The target was a DNA-directed RNA polymerase specialized sigma24 family protein from Planomonospora, or possibly one domain of it, with the sequence: MTEEDEAAFDEFLAARSTALLRTAILVCGASQHDAEDLGQHALEKVYRHWDRIRHDNPEAYARRVVVNAAISPRSPGTGRGRS

The starting antibody Fv, numbered sequentially along each chain, was: VH: EVKLHQSGAELVNPGASVKISCKAPGYTSTSYLMEWVKQRPGHGLEWIGEIYLWRGVTNYNEKFKDKATFTADTSSNTAYMQLSSLTSDDSAVYYCAKLVGLYWGQGTTVTVSS VL: DIELTQSPSSMYASLGERVTITCKASQDIRNALNWFQQKPGKSPKTLIYHANLLEDGVPSRFSGSGSGQDYSLIISSLEFEDMGIYYCLQDLSIPATFGGGTKLELK

Co-folded model of the target and the binder:
């Protein structure tokens, strides 16, 4: 990524991460640790694909990652390393 | 359970600077967001700002942007807040917090001597 | 900035009494409101998040209600251990802002 792409991602991060974390808390219920991990996972996916999604509603992409990961049938609690 | 551990109380002279640390426990593999809050008797609670430890991106309350500077050390999972040009108005208890105030540190008392 | 007006600023109440504390936002905050308690000499403790969701380990006598600009914290039957200061916090927009607090004292 270029320096401009990195700066634009950091602007997105500053502007949208709190709202994304709130979404993760709502879909995870009581587990705030899982919500923090889920929010971070979604932001890392946005960063990895930034060149493609930067101009195509990256916030909606991040929210979809959070929602899809939260409803996954794979074990949510103990399966650390099995992402 | 997540516990935030802050550095100890500070007694400082006017005009000096102080640096407060906040460390998340070793069970936290990723730090997403660390927030800082000021509490003074008679002035309630004030949100100072936040840092995203992953990339070091900061948001400051406009009221504090010339007072507070946030940094982080991701290798030690530690966030820092430096307060500069201290005056008596800066005497307060300062908290770090995660998840928009869902987890709170124990507080760090800063006392600026007359 | 979103301003939160918390009422009352202080009150006395008896054991077993129903207590209601209100928080009014200067604009719609879409349930992005947290309630927390601070006992003397202690750090804050979260009670309610997202306006009405009870934090783990918080007694069921605590509840939150409201929407839009008007929110309430309710203690259905006051216990001795509920003495302290209660704050609301909005986390919808930056800067996050706090209510002025409500000091609750037993009569």
């Amino acid at each position: 990524m270029t320096e401009e792409d990195e700066a634009a991602f950091d602007e997105f991060l500053a502007a949208r991460s709190t709202a994304l974390l709130r979404t993760a808390i709502l879909v995870c219920g009581a587990s705030q640790h899982d919500a923090e991990d889920l929010g971070q996972h979604a932001l890392e996916k946005v960063y990895r694909h930034w060149d493609r999604i930067r101009h195509d509603n990256p916030e909606a992409y991040a929210r979809r990652v959070v929602v899809n990961a939260a409803i996954s049938p794979r074990s949510p609690g103990t399966g650390r390393g099995r992402s | 359970e997540v516990k935030l551990h802050q550095s100890g109380a500070e007694l400082v002279n006017p005009g000096a600077s102080v640096k407060i640390s906040c460390k998340a426990p070793g069970y936290t593999s990723t730090s997403y967001l660390m927030e800082w809050v000021k509490q003074r008797p008679g002035h309630g609670l004030e949100w100072i700002g936040e840092i995203y430890l992953w990339r070091g991106v900061t948001n400051y309350n406009e009221k504090f942007k010339d007072k507070a500077t946030f940094t982080a050390d991701t290798s030690s999972n530690t966030a820092y807040m430096q307060l500069s040009s201290l005056t008596s108005d800066d005497s307060a208890v300062y908290y770090c917090a995660k998840l928009v105030g869902l987890y709170w540190g124990q507080g760090t008392t800063v006392t600026v001597s007359s | 900035d979103i301003e939160l007006t918390q009422s009352p600023s202080s009150m006395y109440a008896s054991l077993g009494e129903r207590v209601t504390i209100t928080c009014k936002a200067s604009q719609d905050i879409r349930n992005a409101l947290n309630w927390f308690q601070q006992k003397p000499g202690k750090s804050p403790k979260t009670l309610i998040y997202h306006a009405n969701l009870l934090e783990d380990g918080v007694p069921s006598r605590f509840s939150g209600s409201g929407s839009g600009q008007d929110y309430s914290l309710i203690i259905s039957s006051l216990e001795f251990e509920d003495m302290g200061i209660y704050y609301c916090l909005q986390d919808l927009s930056i800067p996050a802002t706090f209510g002025g607090g409500t000091k609750l004292e037993l009569k």

All structures and effects on binding described here were plausible estimates from computation, and none was measured.

The binder bearing heavy L102->Y and light L92->I was predicted to engage the target about as tightly as the starting sequence did. In CDR-H3, the leucine had rested against target Q32, whereas the tyrosine lay against both S31 and Q32 and hydrogen-bonded to their backbone. Light position 92 only grazed target R22 with either side chain. The added hydrogen bonds brought no evident net benefit, and neither substitution was kept.

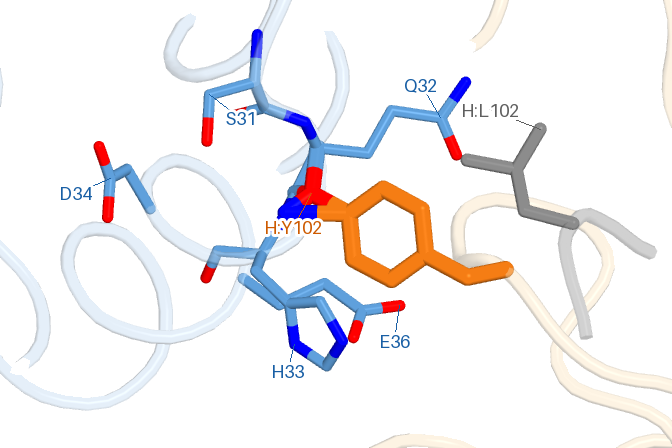
Heavy L102->Y near target S31 and Q32, with the old binder laid onto the new pose, the old side chain in gray, the new in orange and target residues in blue. Dashes in these pictures mark polar contacts in a single prediction; some don't hold up in repeat predictions, and the text doesn't count them.

The light R30->S and L92->R substitutions together boosted predicted affinity. Position 30, in CDR-L1, had no stable contact before or after, and the new arginine in CDR-L3 merely brushed target R22, as the leucine had. The contacts did not explain the gain, nor could it be assigned to either substitution. This variant became the parent sequence.

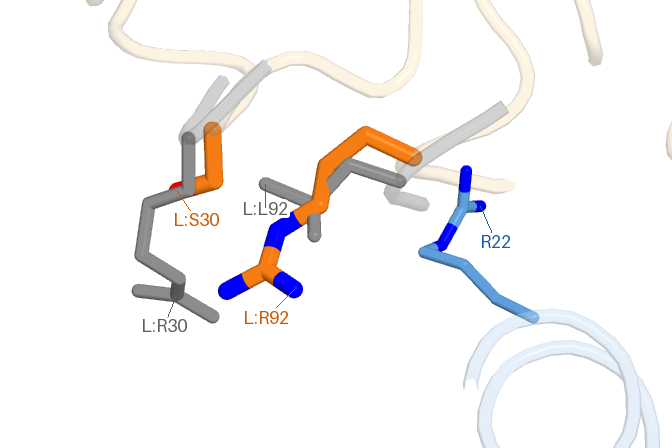
Light L92->R and R30->S, shown with target R22.

Modelled binding under heavy Y32->K and G101->W was severely impaired. The CDR-H1 tyrosine had hydrogen-bonded to the backbone of target S17 and nestled among S17, L21, E36, G39, Q40 and L43, while the CDR-H3 glycine had made no lasting contact. The variant could not be placed reliably on the target. A charge in a partly nonpolar site or a bulky ring in place of glycine might have been responsible, and both were discarded.

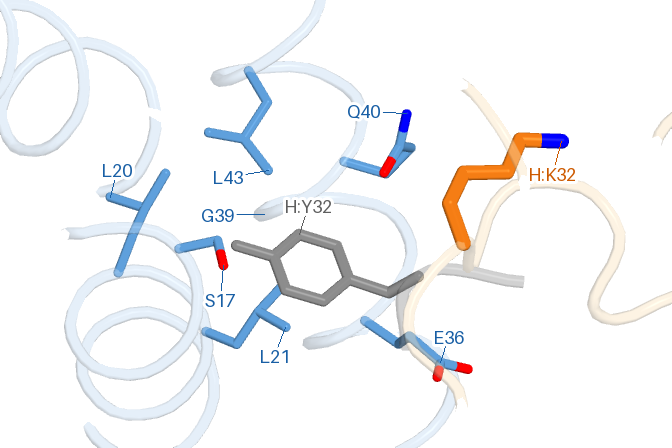
Heavy Y32->K with target S17, L21, E36, Q40 and L43.

The variant carrying heavy G101->S and light Y49->T was expected to bind less tightly than the parent sequence. The serine gained a hydrogen bond to target E36, but the short threonine lost the framework tyrosine's packing on target I25 and its hydrogen bond to the G29 backbone. Elsewhere, light H50 met target R22 and heavy Y103 left target Q32. The losses may have outweighed the gains, and the pair was dropped.

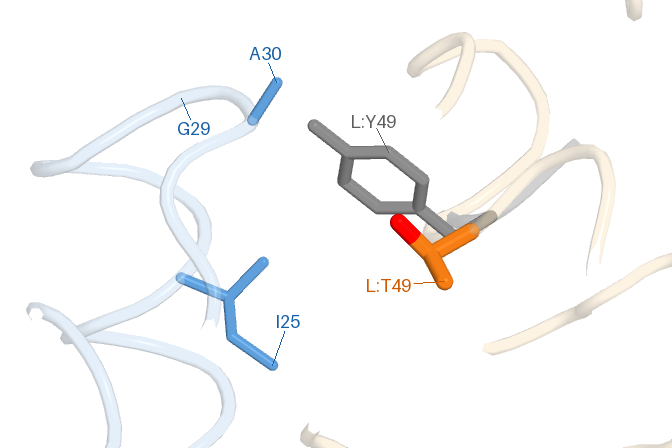
Light Y49->T beside target I25, G29 and A30.

The light I94->K substitution raised computed affinity. In CDR-L3, the isoleucine had made no steady contact, and the lysine just reached target T18, while heavy N59 lost its hydrogen bond to the target A14 backbone. A long, polar side chain may have suited this edge of the interface better, although so faint a contact explained little. The lysine was carried into the parent sequence.

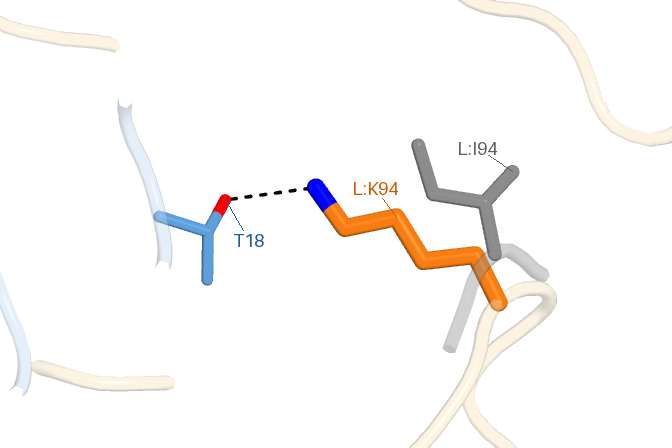
Light I94->K next to target T18.

Predicted binding was impaired under heavy S31->I and Y32->E. Position 31 lost its marginal contact with target E36, and the glutamate replaced the tyrosine's broad packing with only a glancing approach to target E36 and Q40. Heavy Y103 gained a hydrogen bond to that same E36. Repulsion between the two glutamates was a possible cause, though the isoleucine's share was unknown, and neither change was retained.

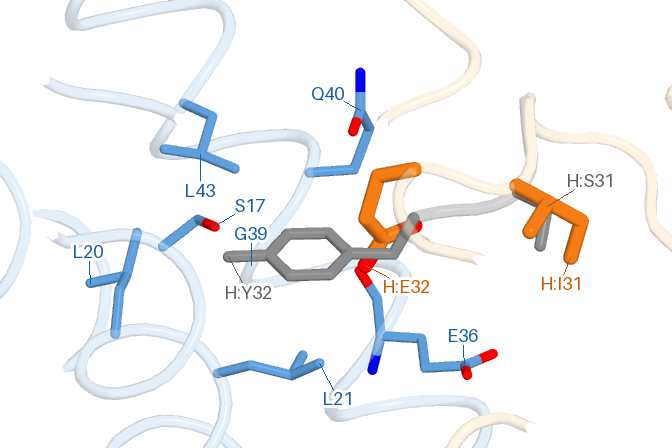
Heavy Y32->E and S31->I with target S17, L21, E36 and Q40.

With heavy Y32->N alone, the binder was modelled as engaging the target about as tightly as the parent sequence. The small, neutral asparagine gave up the tyrosine's packing and its hydrogen bond to target S17, and scarcely reached Q40. The ring's extensive contacts thus appeared dispensable, although with nothing gained the tyrosine stayed.

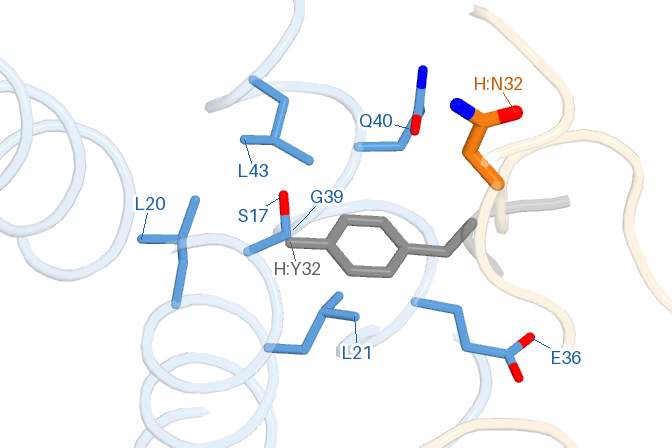
Heavy Y32->N among target S17, L21, E36, Q40 and L43.

The heavy Y32->F and W54->R substitutions greatly compromised predicted affinity. The phenylalanine only skimmed target E36 and Q40. In CDR-H2, the tryptophan had covered target F9, L13, Q40, L43, E44 and Y47, whereas the arginine made only a salt bridge to E44. Heavy R55 also lost target Y47, and heavy V100 lost target L21. Since position 32 had tolerated asparagine, stripping the indole from this largely hydrophobic patch seemed the likelier cause, though it was not tested alone. The parent sequence stood.

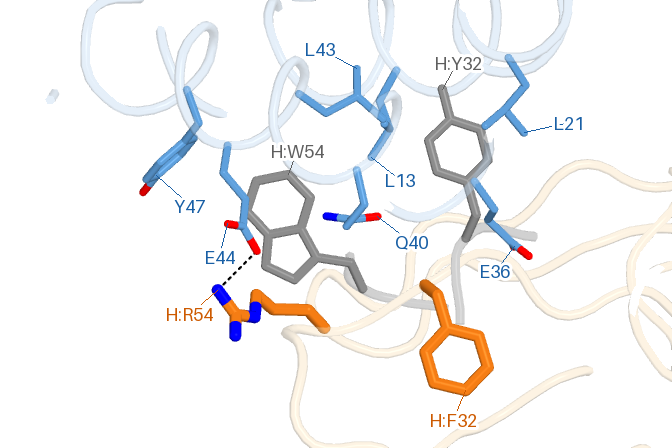
Heavy Y32->F and W54->R with target L13, E36, Q40, L43, E44 and Y47.

Binding under heavy Y32->Q was predicted to be preserved. The glutamine kept only slight contact with target E36 and Q40. Heavy L33 took over target L21 from heavy V100, and heavy L99 settled against target I25 and Q32, perhaps compensating for the missing ring. A neutral amide was again tolerated at this position, but it was not adopted.

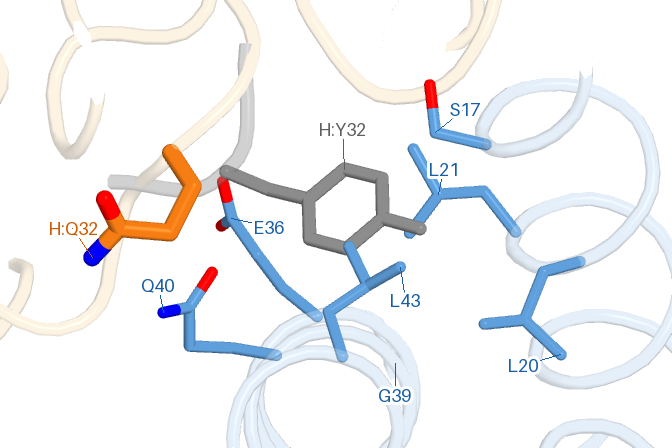
Heavy Y32->Q with target S17, L21, E36, Q40 and L43.

The binder bearing heavy K98->R was expected to hold the target about as tightly as the parent sequence did. The CDR-H3 lysine had both packed against target E36 and formed a salt bridge with it, and the arginine retained the bridge. Heavy Y103 gained a hydrogen bond to E36, and light D56 reached target A30. Either positive side chain apparently served, and the lysine remained.

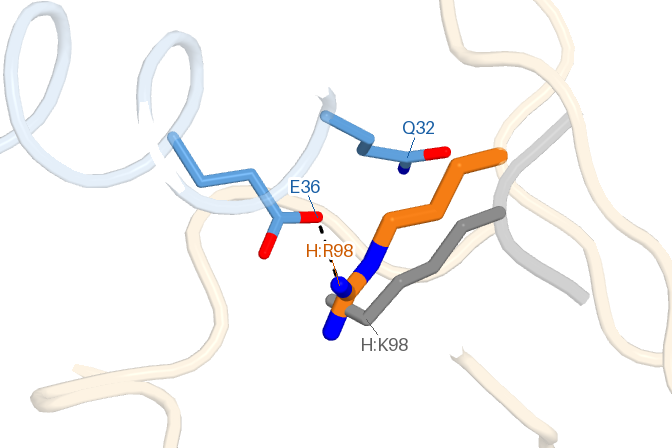
Heavy K98->R near target Q32 and E36.

The heavy Y27->I and Y103->F substitutions spared modelled affinity. In CDR-H1, Y27 had lain against target H33 and E36 and hydrogen-bonded to the latter, whereas isoleucine hardly touched either. In CDR-H3, phenylalanine rested on target Q32 just as tyrosine had. Neither hydroxyl seemed essential, and the parent sequence was unchanged.

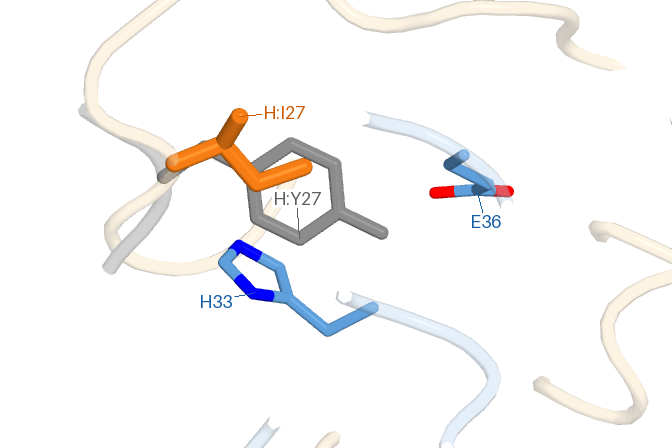
Heavy Y27->I beside target H33 and E36.

Under heavy Y52->Q and Y103->K, computed binding was badly impaired. Y52, in CDR-H2, had packed against target L13 and S17, and Y103 against target Q32, but no credible complex emerged for the variant. Glutamine would cover a leucine less well than an aromatic ring, though the new charge at 103 could also have contributed. Both substitutions were set aside.

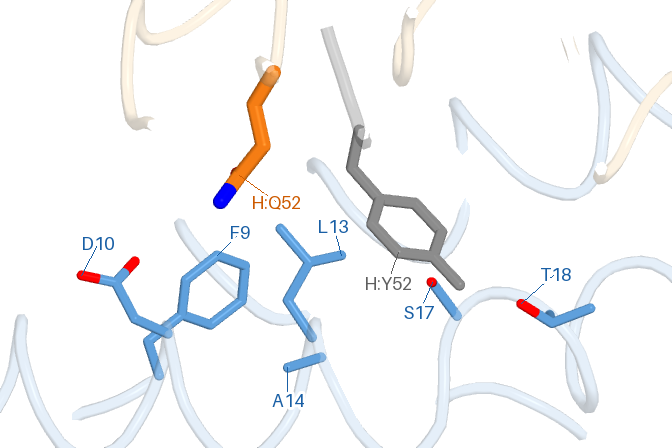
Heavy Y52->Q with target L13, A14 and S17.

The variant with heavy S29->F and light H50->R was predicted to bind more weakly than the parent sequence. Phenylalanine in CDR-H1 forfeited the serine's hydrogen bond to target D37 and found no replacement. In CDR-L2, the histidine had rested on target L26, whereas the arginine brought its positive charge close to target R22. The lost bond, the lost packing or repulsion could each have mattered, and the pair was not kept.

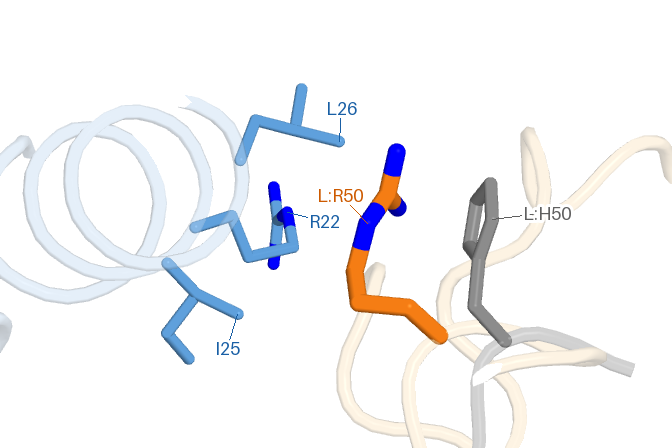
Light H50->R near target R22, I25 and L26.

Combining heavy Y52->Q with light Y49->K sharply reduced expected affinity. Heavy Y52 had lain on target L13 and S17, while light Y49 had only brushed target I25 and L26 in this parent sequence. Again the binding geometry could not be established. Two such outcomes sharing Y52->Q suggested that this ring mattered, although each variant also introduced a lysine. The parent sequence was retained.

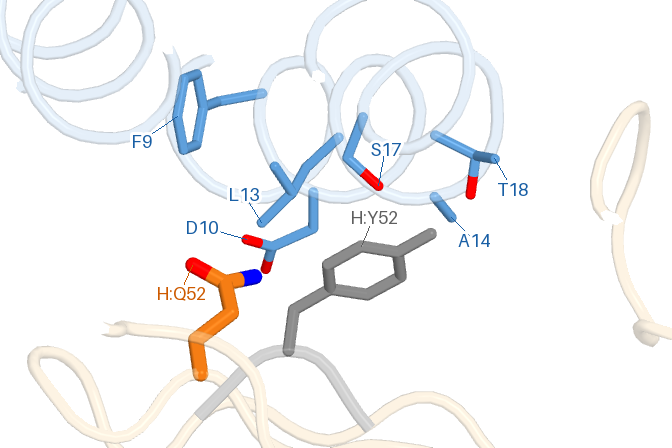
Heavy Y52->Q shown against target L13, A14 and S17.

Modelled binding was preserved under heavy Y103->Q. The glutamine made only fleeting contact with target Q32, on which the tyrosine had packed, while heavy Y52 gained a hydrogen bond to target S17 and heavy V100 met target R22. An aromatic ring appeared unnecessary at 103, but the substitution offered no advantage and was not taken forward.

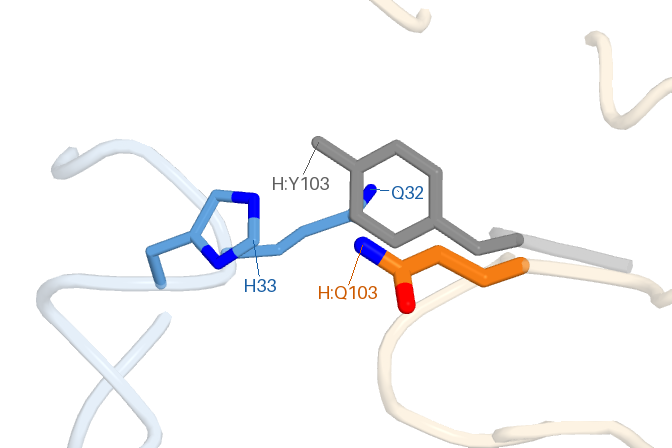
Heavy Y103->Q beside target Q32 and H33.

The binder bearing heavy Y103->L and light D91->H was predicted to engage the target more tightly than the parent sequence did. The leucine let go of target Q32, while heavy L99 came to pack against target I25, Q32 and E36. In CDR-L3, the histidine kept the backbone hydrogen bond to target R22 but exchanged the aspartate's salt bridge for packing on that arginine. Heavy R55 lost its packing on target Y47, and heavy K98 its packing on E36. A closer fit around L99 may have repaid these losses, though neither substitution could be credited alone. Both entered the parent sequence.

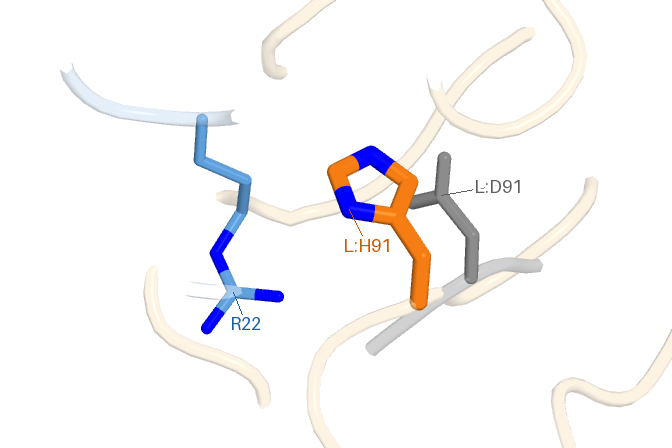
Light D91->H next to target R22.

The heavy L99->Y substitution severely compromised predicted affinity. The CDR-H3 leucine had fitted between target I25, Q32 and E36, and with tyrosine no trustworthy bound arrangement was found. As this was the only change, the site probably could not accommodate the longer, rigid ring. The leucine was kept.

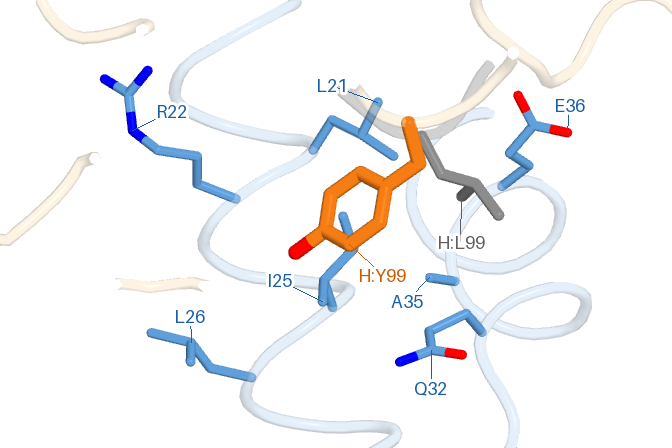
Heavy L99->Y, with the variant laid onto the earlier design's pose, among target I25, Q32 and E36.

The best design overall carried heavy Y103->L and light R30->S, D91->H, L92->R and I94->K. It was predicted to bind far better than the starting design, with moderate confidence in the modelled interface. Its sequence was: VH: EVKLHQSGAELVNPGASVKISCKAPGYTSTSYLMEWVKQRPGHGLEWIGEIYLWRGVTNYNEKFKDKATFTADTSSNTAYMQLSSLTSDDSAVYYCAKLVGLLWGQGTTVTVSS VL: DIELTQSPSSMYASLGERVTITCKASQDISNALNWFQQKPGKSPKTLIYHANLLEDGVPSRFSGSGSGQDYSLIISSLEFEDMGIYYCLQHRSKPATFGGGTKLELK

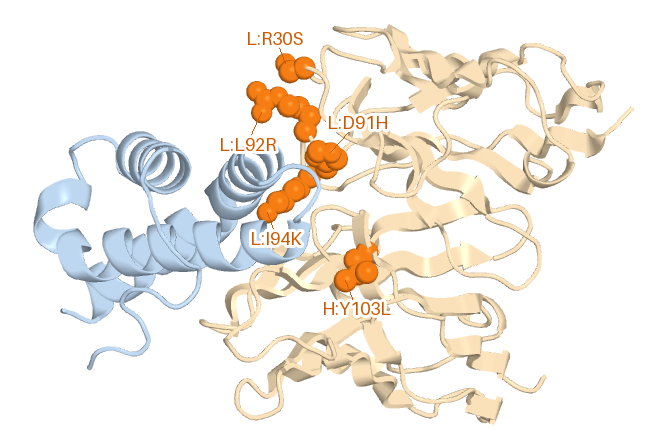
The whole final complex, with the target in pale blue, the binder in pale orange and side chains differing from the start as orange spheres.

Overall, the predictions favored large aromatic side chains at heavy W54 and Y52, over the target patch formed by F9, L13, L43 and Y47, although neither was changed in isolation. They also favored a compact aliphatic residue at heavy 99, against target I25, Q32 and E36. Positive side chains met the target's acidic residues, with heavy R55 bridging E6 and D10, and either lysine or arginine serving at heavy 98 opposite E36. In the light chain, lysine was preferred to isoleucine at 94, and in the final model it hydrogen-bonded to target T18 and the A14 backbone. Light Y49 and H50 covered target I25 and L26, while light H91 packed on target R22 without needing a salt bridge.

Heavy 32 accepted neutral amides despite the tyrosine's many contacts, and heavy 27, 102 and 103 also tolerated some change. The clearest substitution to avoid was tyrosine at heavy 99. Paired substitutions further argued against losing the rings at heavy 52 and 54 or light 49, and against a charge at heavy 32. Arginine near target R22 gave mixed evidence, accompanying a predicted loss at light 50 but a gain at light 92.